The target is a CAZy family CE9 protein from Actinomycetes.

Target sequence: MSGYIDIHSHGGGGFTFGVSVEESIGAARAQHAHGTVAIIGSLVTSPVLTLEQQLGIMREAMAAEPLIVGAHLEDPFLAPERKGAHAPELLEVPSPARVDDLIAAGEGVLRQITIAPELPGALEAIATFRRRA

Starting minibinder sequence: RRLLPIHDPDRPGSRSVMASAAEALRLFDENGIRLPPALARALEALADAGILVRVTRRPDRRGRPVVEVRVEVIIFFPQ

Folding the sequences together gives this model.
């Protein structure tokens, strides 16, 4: 069976990427059972763990589980009117300092970032992410 | 073959495609989709840079096409 690379998955099998190393491995293995052969785990900010903490968790999971090829920051740079299931109080506008912090925290593990282009500061942030990629 | 994120566990029935910012603007115009002005300006600013965007369409509660369009810039970091 040919496999799939999933670039937008929050979890599987009742496990969620980024909440613990064990859950991140569990999520990846559940996705693999359904034909996925490489996974970028999508992360969202929560009241319990910062994105920086979640990136660290994913780095550890990636070292232990070859199915995990990296992490995706889905928030915090979403437009409020398009938030969907994200907690609106945790969304941010991109600042240069915040962009730098996320790039540093994502070293070796961050593979993908999603950003609403209409946010204040977003065009500068996009340029910075592209330059640092 | 690129795997598109057509599975949105938070919103069944959503559909997403990847396109360049320029292609997305063309498709919106051809299909009569109006964007909020800030989004339109941002996409126009990105059109010449070859920036990839994800366009997500979500049905309304009755399953009708496109009540809300979400556009997100996707940046990949090679290892």
């Amino acid at each position: 069976m040919s496999g799939y690379i999933d670039i937008h998955s929050h979890g599987g099998g009742g496990f969620t990427f980024g909440v613990s190393v064990e859950e991140s491995i569990g999520a990846a293995r559940a996705q693999h059972a359904h034909g996925t052969v490489a996974i970028i785990g999508s992360l969202v900010t929560s009241p319990v763990l910062t994105l920086e903490q979640q990136l660290g968790i994913m780095r550890e999971a990636m070292a232990a589980e070859p199915l995990i090829v990296g992490a995706h920051l889905e928030d915090p740079f979403l437009a409020p009117e398009r938030k969907g299931a994200h907690a609106p109080e945790l969304l941010e506008v991109p600042s240069p300092a915040r962009v730098d912090d996320l790039i540093a925290a994502g070293e070796g593990v961050l593979r993908q970032i999603t950003i609403a282009p209409e946010l204040p500061g977003a065009l500068e942030a996009i340029a910075t992410f592209r330059r640092r990629a | 073959r690129r795997l598109l994120p057509i599975h949105d566990p938070d919103r069944p029935g959503s559909r997403s495609v990847m396109a360049s910012a320029a292609e997305a603007l063309r498709l919106f115009d051809e299909n009569g989709i109006r964007l909020p002005p800030a989004l339109a300006r941002a996409l126009e600013a990105l059109a010449d840079a070859g920036i990839l965007v994800r366009v997500t369409r979500r049905p309304d509660r009755r399953g009708r096409p496109v009540v809300e369009v979400r556009v997100e810039v996707i940046i990949f970091f090679p290892q």

All structures and binding outcomes described here were predicted by computation, and none was measured in an assay.

The first trial made four mutations in the starting binder, P9E, L46K, E72S and V73S, and the modelled interaction became far weaker. The variant could not be placed reliably on the target. Beforehand, binder Leu46 had rested against target Leu123 and Ile126, while binder Val73 had shared a backbone hydrogen bond with target Ile115 and lain against Pro117 and Ile126. Polar side chains probably suited this nonpolar patch poorly, though no single mutation could be blamed.

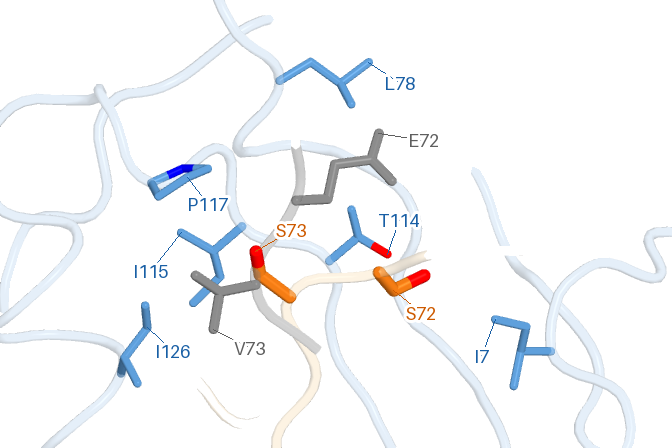
V73S and E72S, with old side chains in gray, new ones in orange, and target residues including Thr114, Ile115, Pro117 and Ile126 in blue. The close-ups each come from a single predicted structure, whose polar contacts are dashed; the description keeps to bonds found in a majority of the models.

L3F and P5L, again made in the starting design, weakened the modelled interaction. Neither loop position had a steady contact with the target before or after. Elsewhere, binder Ala49 and Ile51 lost their contacts with target Arg130, and binder Arg54 lost its hydrogen bond to target His8, which suggested an indirect effect on how the binder sat.

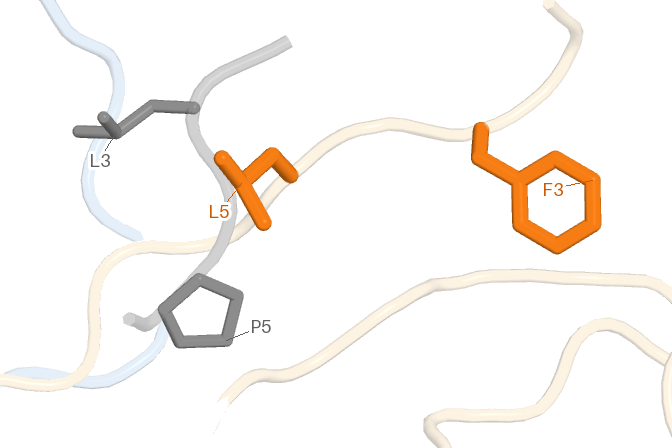
L3F and P5L, with the old binder laid onto the new pose and no target residue near enough to be drawn.

With G32R and E68D, the modelled interaction grew stronger, and this variant became the running best. Binder position 32 had no lasting target contact as either residue, and shortening Glu68 to aspartate removed only a glancing touch with target Arg82. Binder Pro9 gained contact with target His8, but the contacts did not clearly explain the improvement.

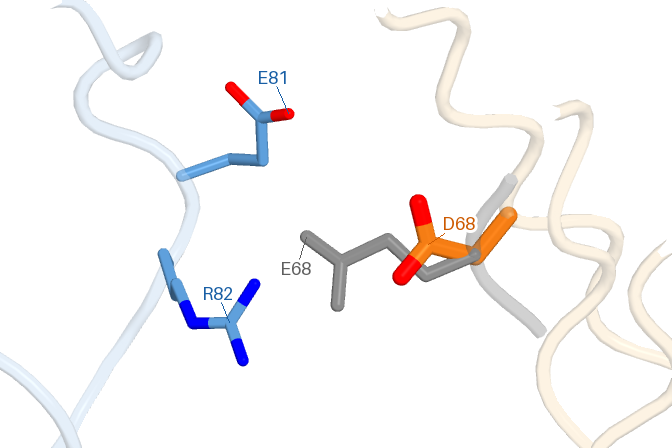
E68D, shown with target Glu81 and Arg82.

The fourth trial added R54H and F76L to the running best and gave a weaker modelled interaction. Binder Arg54 had hydrogen-bonded to target His8, whereas the shorter histidine found no steady partner. Binder Phe76 had lain against target Ile7 and Gln112, whereas leucine only grazed Arg111. The binder also shifted on the target. Either the lost reach or the lost aromatic surface could have been responsible.

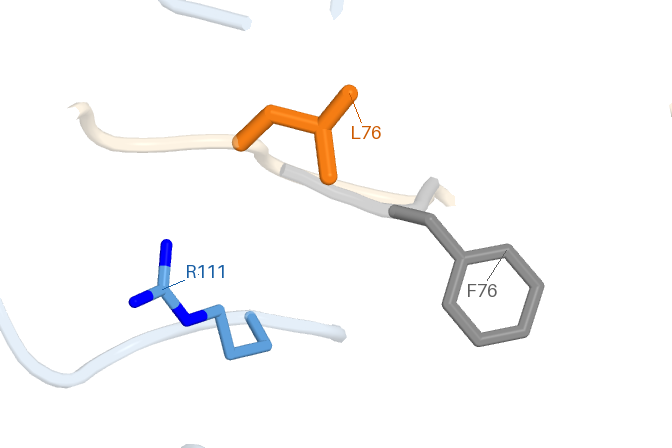
F76L and target Arg111, with the old binder laid onto the new pose.

Pairing R54T with Q79Y left the modelled interaction weaker than that of the running best. At the binder's C-terminus, Tyr79 made fuller contact with target Arg111 than glutamine had and hydrogen-bonded to the backbone of target Leu110. However, binder Thr54 lost the bond to target His8, and binder Leu39 and Ala49 lost contacts with target Pro117 and Arg130, respectively. The gains at the tail apparently did not offset these losses.

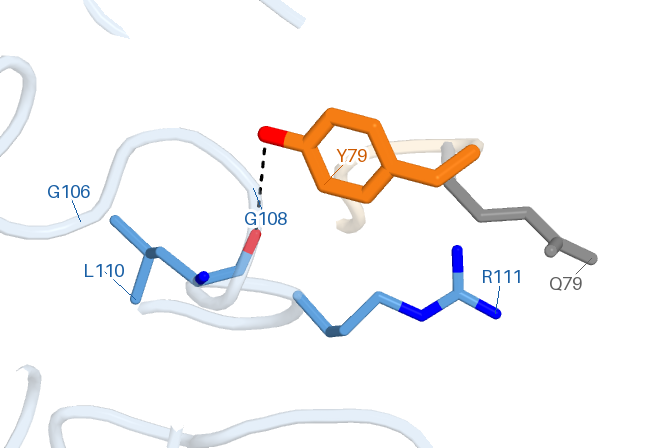
Q79Y, shown with target Gly106, Gly108, Leu110 and Arg111.

Next came V73T and I75W, which made the modelled interaction much weaker. In the running best, binder Val73 and Ile75 formed backbone hydrogen bonds with target Ile115 and Ile113, pairing the binder's third strand with a target strand. In the variant, that pairing slipped by two residues: Thr73 bonded to target Ile113, and Trp75 bonded to target Arg111, beside Leu110, Phe129 and Ala133. Tryptophan may have been too large for the isoleucine's site, although the polar threonine could also have encouraged the slip.

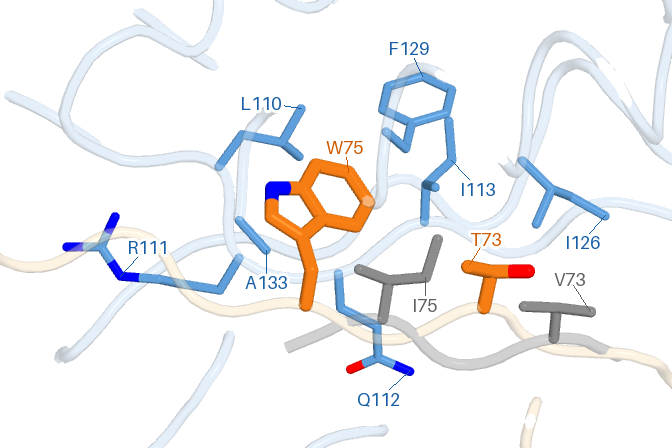
I75W and V73T with target Leu110 to Ile113, Ile126, Phe129 and Ala133, the old binder laid onto the new pose.

The seventh trial combined L39I, L43Q, E72L and V73S, and the modelled interaction weakened sharply. No dependable bound arrangement emerged, so new contacts could not be assessed. In the running best, binder Leu39 had met target Pro117 and Glu118, and binder Glu72 had formed a salt bridge with target Arg82. This second collapse involving Ser73 hinted that a hydroxyl was unwelcome between target Pro117 and Ile126, but the other mutations clouded that reading.

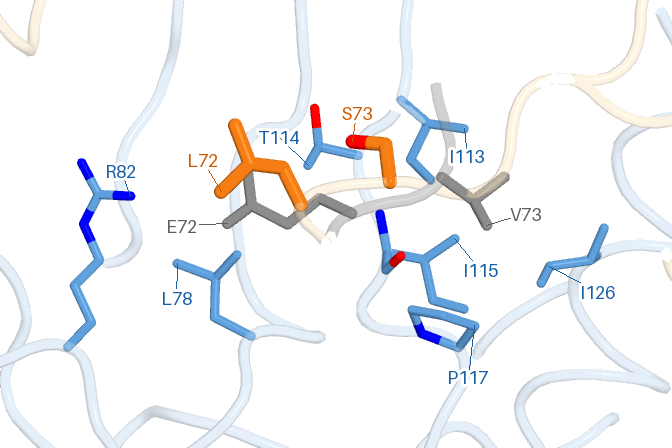
V73S and E72L laid onto the earlier design's pose, with target residues including Arg82, Thr114, Ile115, Pro117 and Ile126.

After D10G and R70S, the modelled interaction was about the same, and the running best was retained. Binder Asp10 had made hydrogen bonds to target His8 and His10 and a salt bridge to Arg82, but it had also sat near the like-charged target Glu74. Glycine removed attractions and repulsion together. Binder position 70 exchanged contact with target Glu81 for a hydrogen bond to Arg82. These changes may have cancelled out, or may each have mattered little.

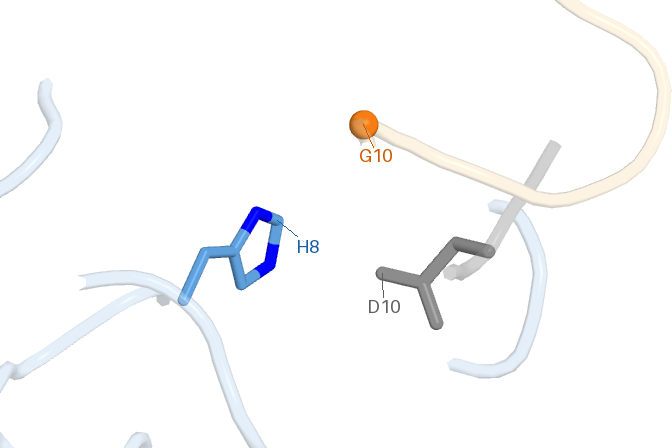
D10G and target His8, with the old binder laid onto the new pose.

L3Y, V17F, I51V and I74V together strengthened the modelled interaction, and all four were carried forward alongside G32R and E68D. Binder positions 3 and 17 had no steady target contact before or after. Val51 met target Arg130 as the isoleucine had, while Val74 kept its contact with target Gln112 and gave up Thr114. These contacts did not account for the gain, which could not be assigned to any one mutation.

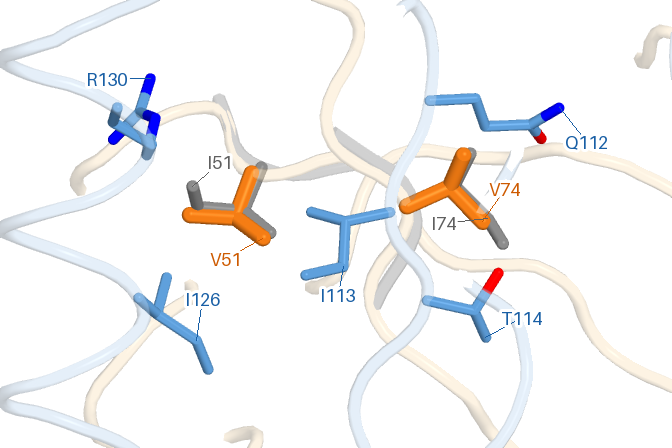
I74V and I51V, shown with target Gln112, Ile113, Thr114, Ile126 and Arg130.

In the tenth trial, R11T, R54N, E72M and F77I produced a weaker modelled interaction than the new running best. Binder Phe77 had nestled among target Leu110, Arg111, Ile113, Phe129 and Ala133, with a backbone hydrogen bond to Arg111. Isoleucine kept only the Leu110 contact. Binder Asn54 lacked the arginine's hydrogen bond to target His8 and salt bridge to target Glu74, while binder Met72 added contact with target Gln112. The losses at positions 77 and 54 were plausible causes, though neither was isolated.

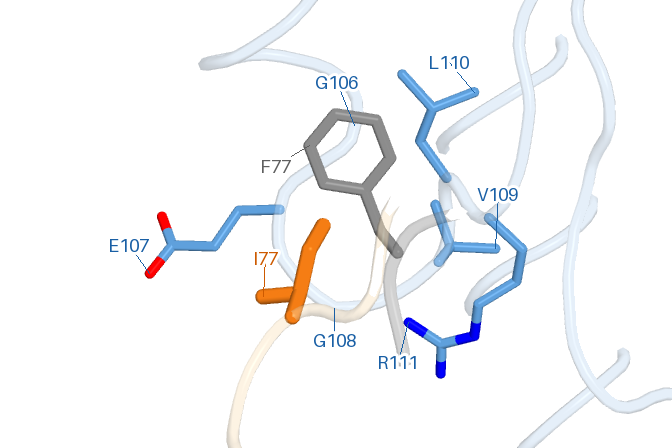
F77I and target Gly106 to Arg111, with the old binder laid onto the new pose.

P9G and V73A made no appreciable difference to the modelled interaction and were not kept. Binder Pro9 had only brushed target His8, so glycine gave up little there. Binder Ala73 preserved the backbone bond to target Ile115 and the contact with Ile126, but no longer reached Pro117. In the binder's second helix, Leu46 now met target Pro117 and Ala45 met target Leu123, perhaps compensating for the smaller side chain.

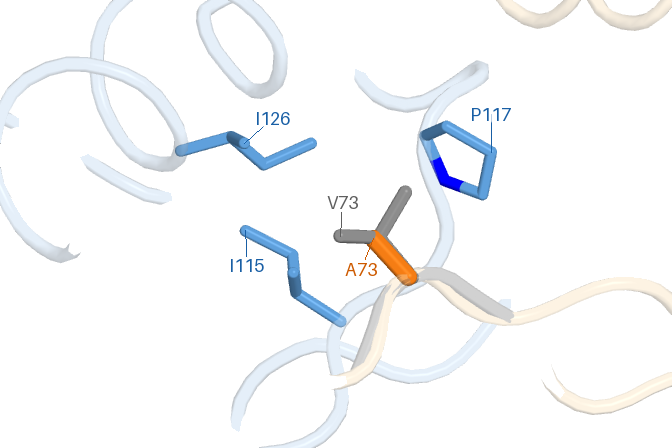
V73A, shown with target Ile115, Pro117 and Ile126.

When R54H was combined with V71F, the modelled interaction became far weaker. Binder His54 made neither of the arginine's links to target His8 and Glu74, and binder Asp10 lost its hold on target His10. Despite its larger ring, binder Phe71 only skimmed target Ala116 and Pro117, much as valine had skimmed Pro117 and Glu118. Losing Arg54 probably contributed, but the contacts did not explain the size of the drop.

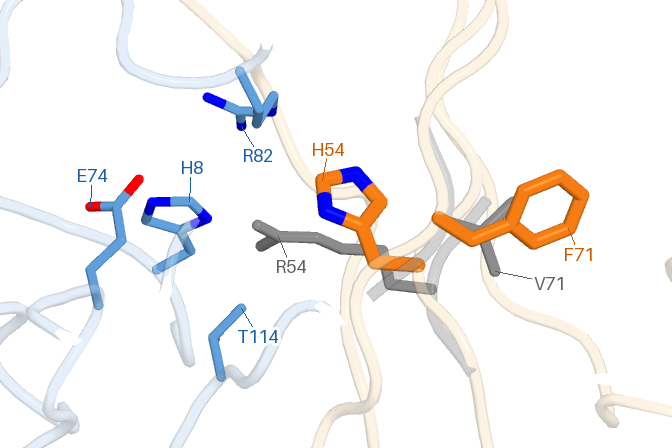
R54H and V71F, shown with target His8, Glu74, Arg82 and Thr114.

The thirteenth trial tested E72R alone, and the modelled interaction got stronger, so the mutation joined the running best. Binder Glu72 had contacted only target Thr114. Arginine kept that contact, extended along target Ile115 and Ala116, and formed a salt bridge with target Asp75. A long, positive side chain seemed to suit this site because it could lie along the strand and also reach an acidic partner. Meanwhile, binder Arg54 gained a hydrogen bond to target Gln112, and binder Asp10 let go of target His10.

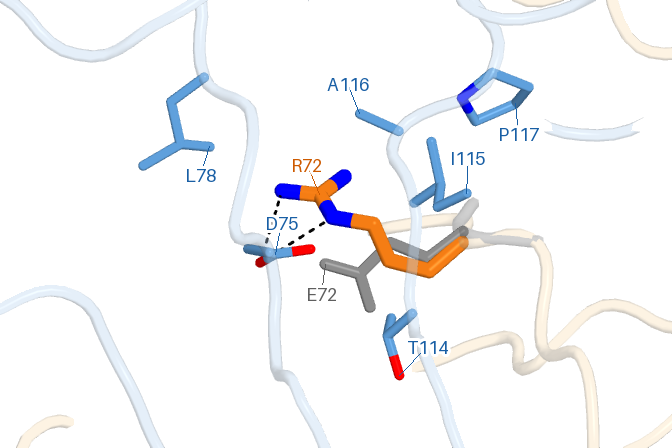
E72R, shown with target Asp75, Leu78 and Thr114 to Pro117.

On that background, L39R and R70N weakened the modelled interaction. Binder Arg39 formed a salt bridge with target Glu118, but it lost the leucine's contact with Pro117 and brought its charge close to target Arg82. Binder Asn70 lay against that same Arg82 and lacked the salt bridge that Arg70 had made to target Asp75. Binder Arg72 also left target Asp75 for Glu74. The new charge pairs apparently did not make up for what was disturbed.

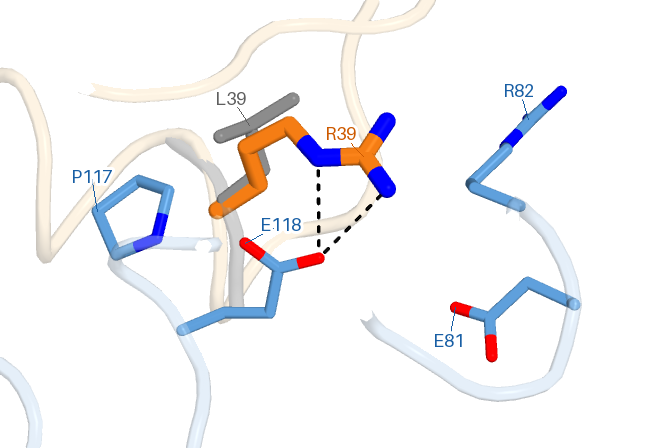
L39R, shown with target Glu81, Arg82, Pro117 and Glu118.

L39F with F77N led to a much weaker modelled interaction. Binder Phe39 still covered target Pro117 and Glu118 and also reached Arg82. Binder Asn77, however, made only faint contact with target Gly108, Arg111 and Ala133, in place of phenylalanine's snug fit and backbone bond. The binder moved, separating its Val51 from target Arg130 and its Arg54 from target Gln112. A small polar residue in a largely hydrophobic pocket was the likelier cause, though Phe39 may have contributed.

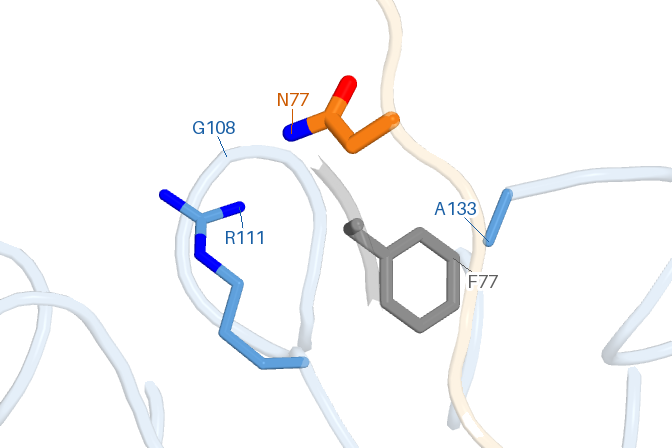
F77N with target Gly108, Arg111 and Ala133, the old binder laid onto the new pose.

The sixteenth trial introduced L39M, R70Y, V73D and Q79K, and the modelled interaction was greatly weakened. The variant's position on the target was too uncertain to yield contacts. Judging from the running best, binder Asp73 would have put a negative charge beside nonpolar target Pro117 and Ile126, and binder Tyr70 could not have kept the salt bridge to target Asp75. Both were plausible costs within the combination.

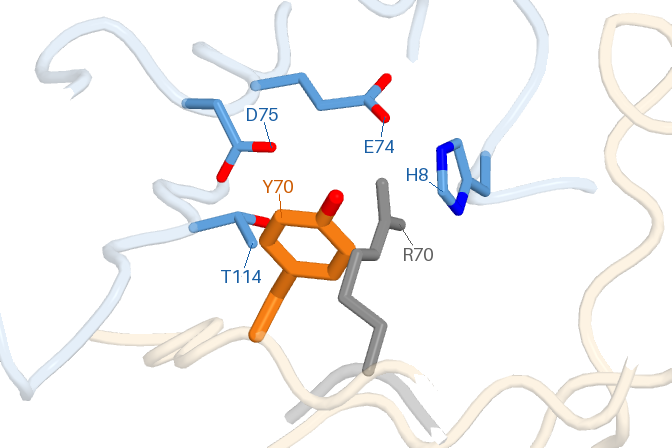
R70Y laid onto the earlier design's pose, with target His8, Glu74, Asp75 and Thr114.

With A49Q and V73A, the modelled interaction stayed essentially level, and neither mutation was adopted. Binder position 49 hydrogen-bonded to target Arg130 through its backbone, and that bond survived the change of side chain. Binder Ala73 again kept the backbone bond to target Ile115 and the contact with Ile126 while giving up Pro117, and binder Phe76 lost touch with target Ile7. Position 73 thus appeared to tolerate a smaller side chain that stayed nonpolar.

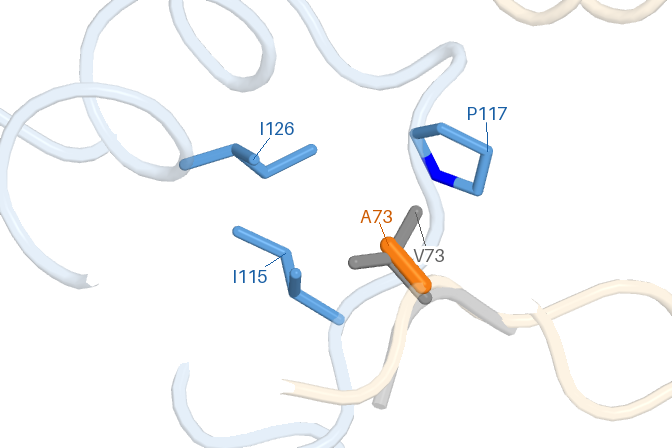
V73A, drawn beside target Ile115, Pro117 and Ile126.

The best design overall came from the thirteenth trial and carried L3Y, V17F, G32R, I51V, E68D, E72R and I74V. Its modelled interaction was far stronger than that of the starting design, and its interface was predicted with confidence.

Final sequence: RRYLPIHDPDRPGSRSFMASAAEALRLFDENRIRLPPALARALEALADAGVLVRVTRRPDRRGRPVVDVRVRVVIFFPQ

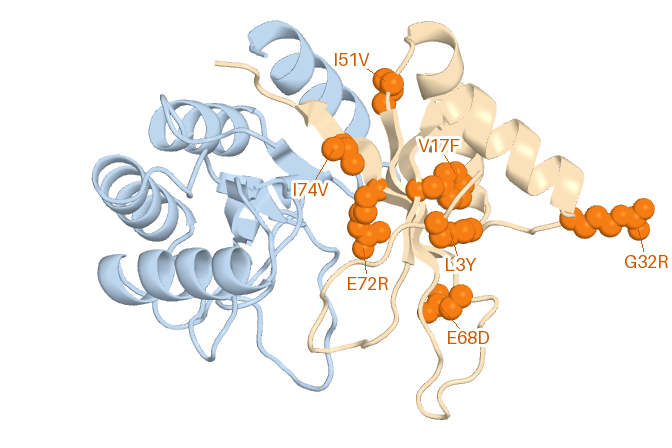
The whole final complex, with the target in pale blue, the binder in pale orange, and side chains that differ from the start as orange spheres.

Against this target, the predictions favored a binder strand whose positions 73, 75 and 77 made backbone hydrogen bonds with target Ile115, Ile113 and Arg111, each carrying a nonpolar side chain of suitable size. That meant valine or alanine at 73 beside target Ile126, isoleucine at 75 against target Ile113, Ile126 and Phe129, and phenylalanine at 77 among target Leu110, Phe129 and Ala133. Binder Phe76 added contact with target Ile7 and Gln112. The binder's second helix extended the nonpolar surface, with Leu39 and Ala42 on target Pro117 and Leu46 on target Leu123 and Ile126, while the backbone at position 49 held target Arg130.

Around this core, the predictions favored long, positive side chains. Binder Arg72, paired with target Asp75, had the clearest support because it was tested alone. Binder Arg70 shared that partner, although it had been replaceable in an earlier background. Binder Arg54 also seemed worth keeping, since every variant lacking it was predicted to bind more weakly. The changes to avoid, all inferred from combined mutations, were polar or charged residues at binder position 73, tryptophan at 75, smaller nonaromatic residues at 77, and positive charges in place of Leu39 or Leu46.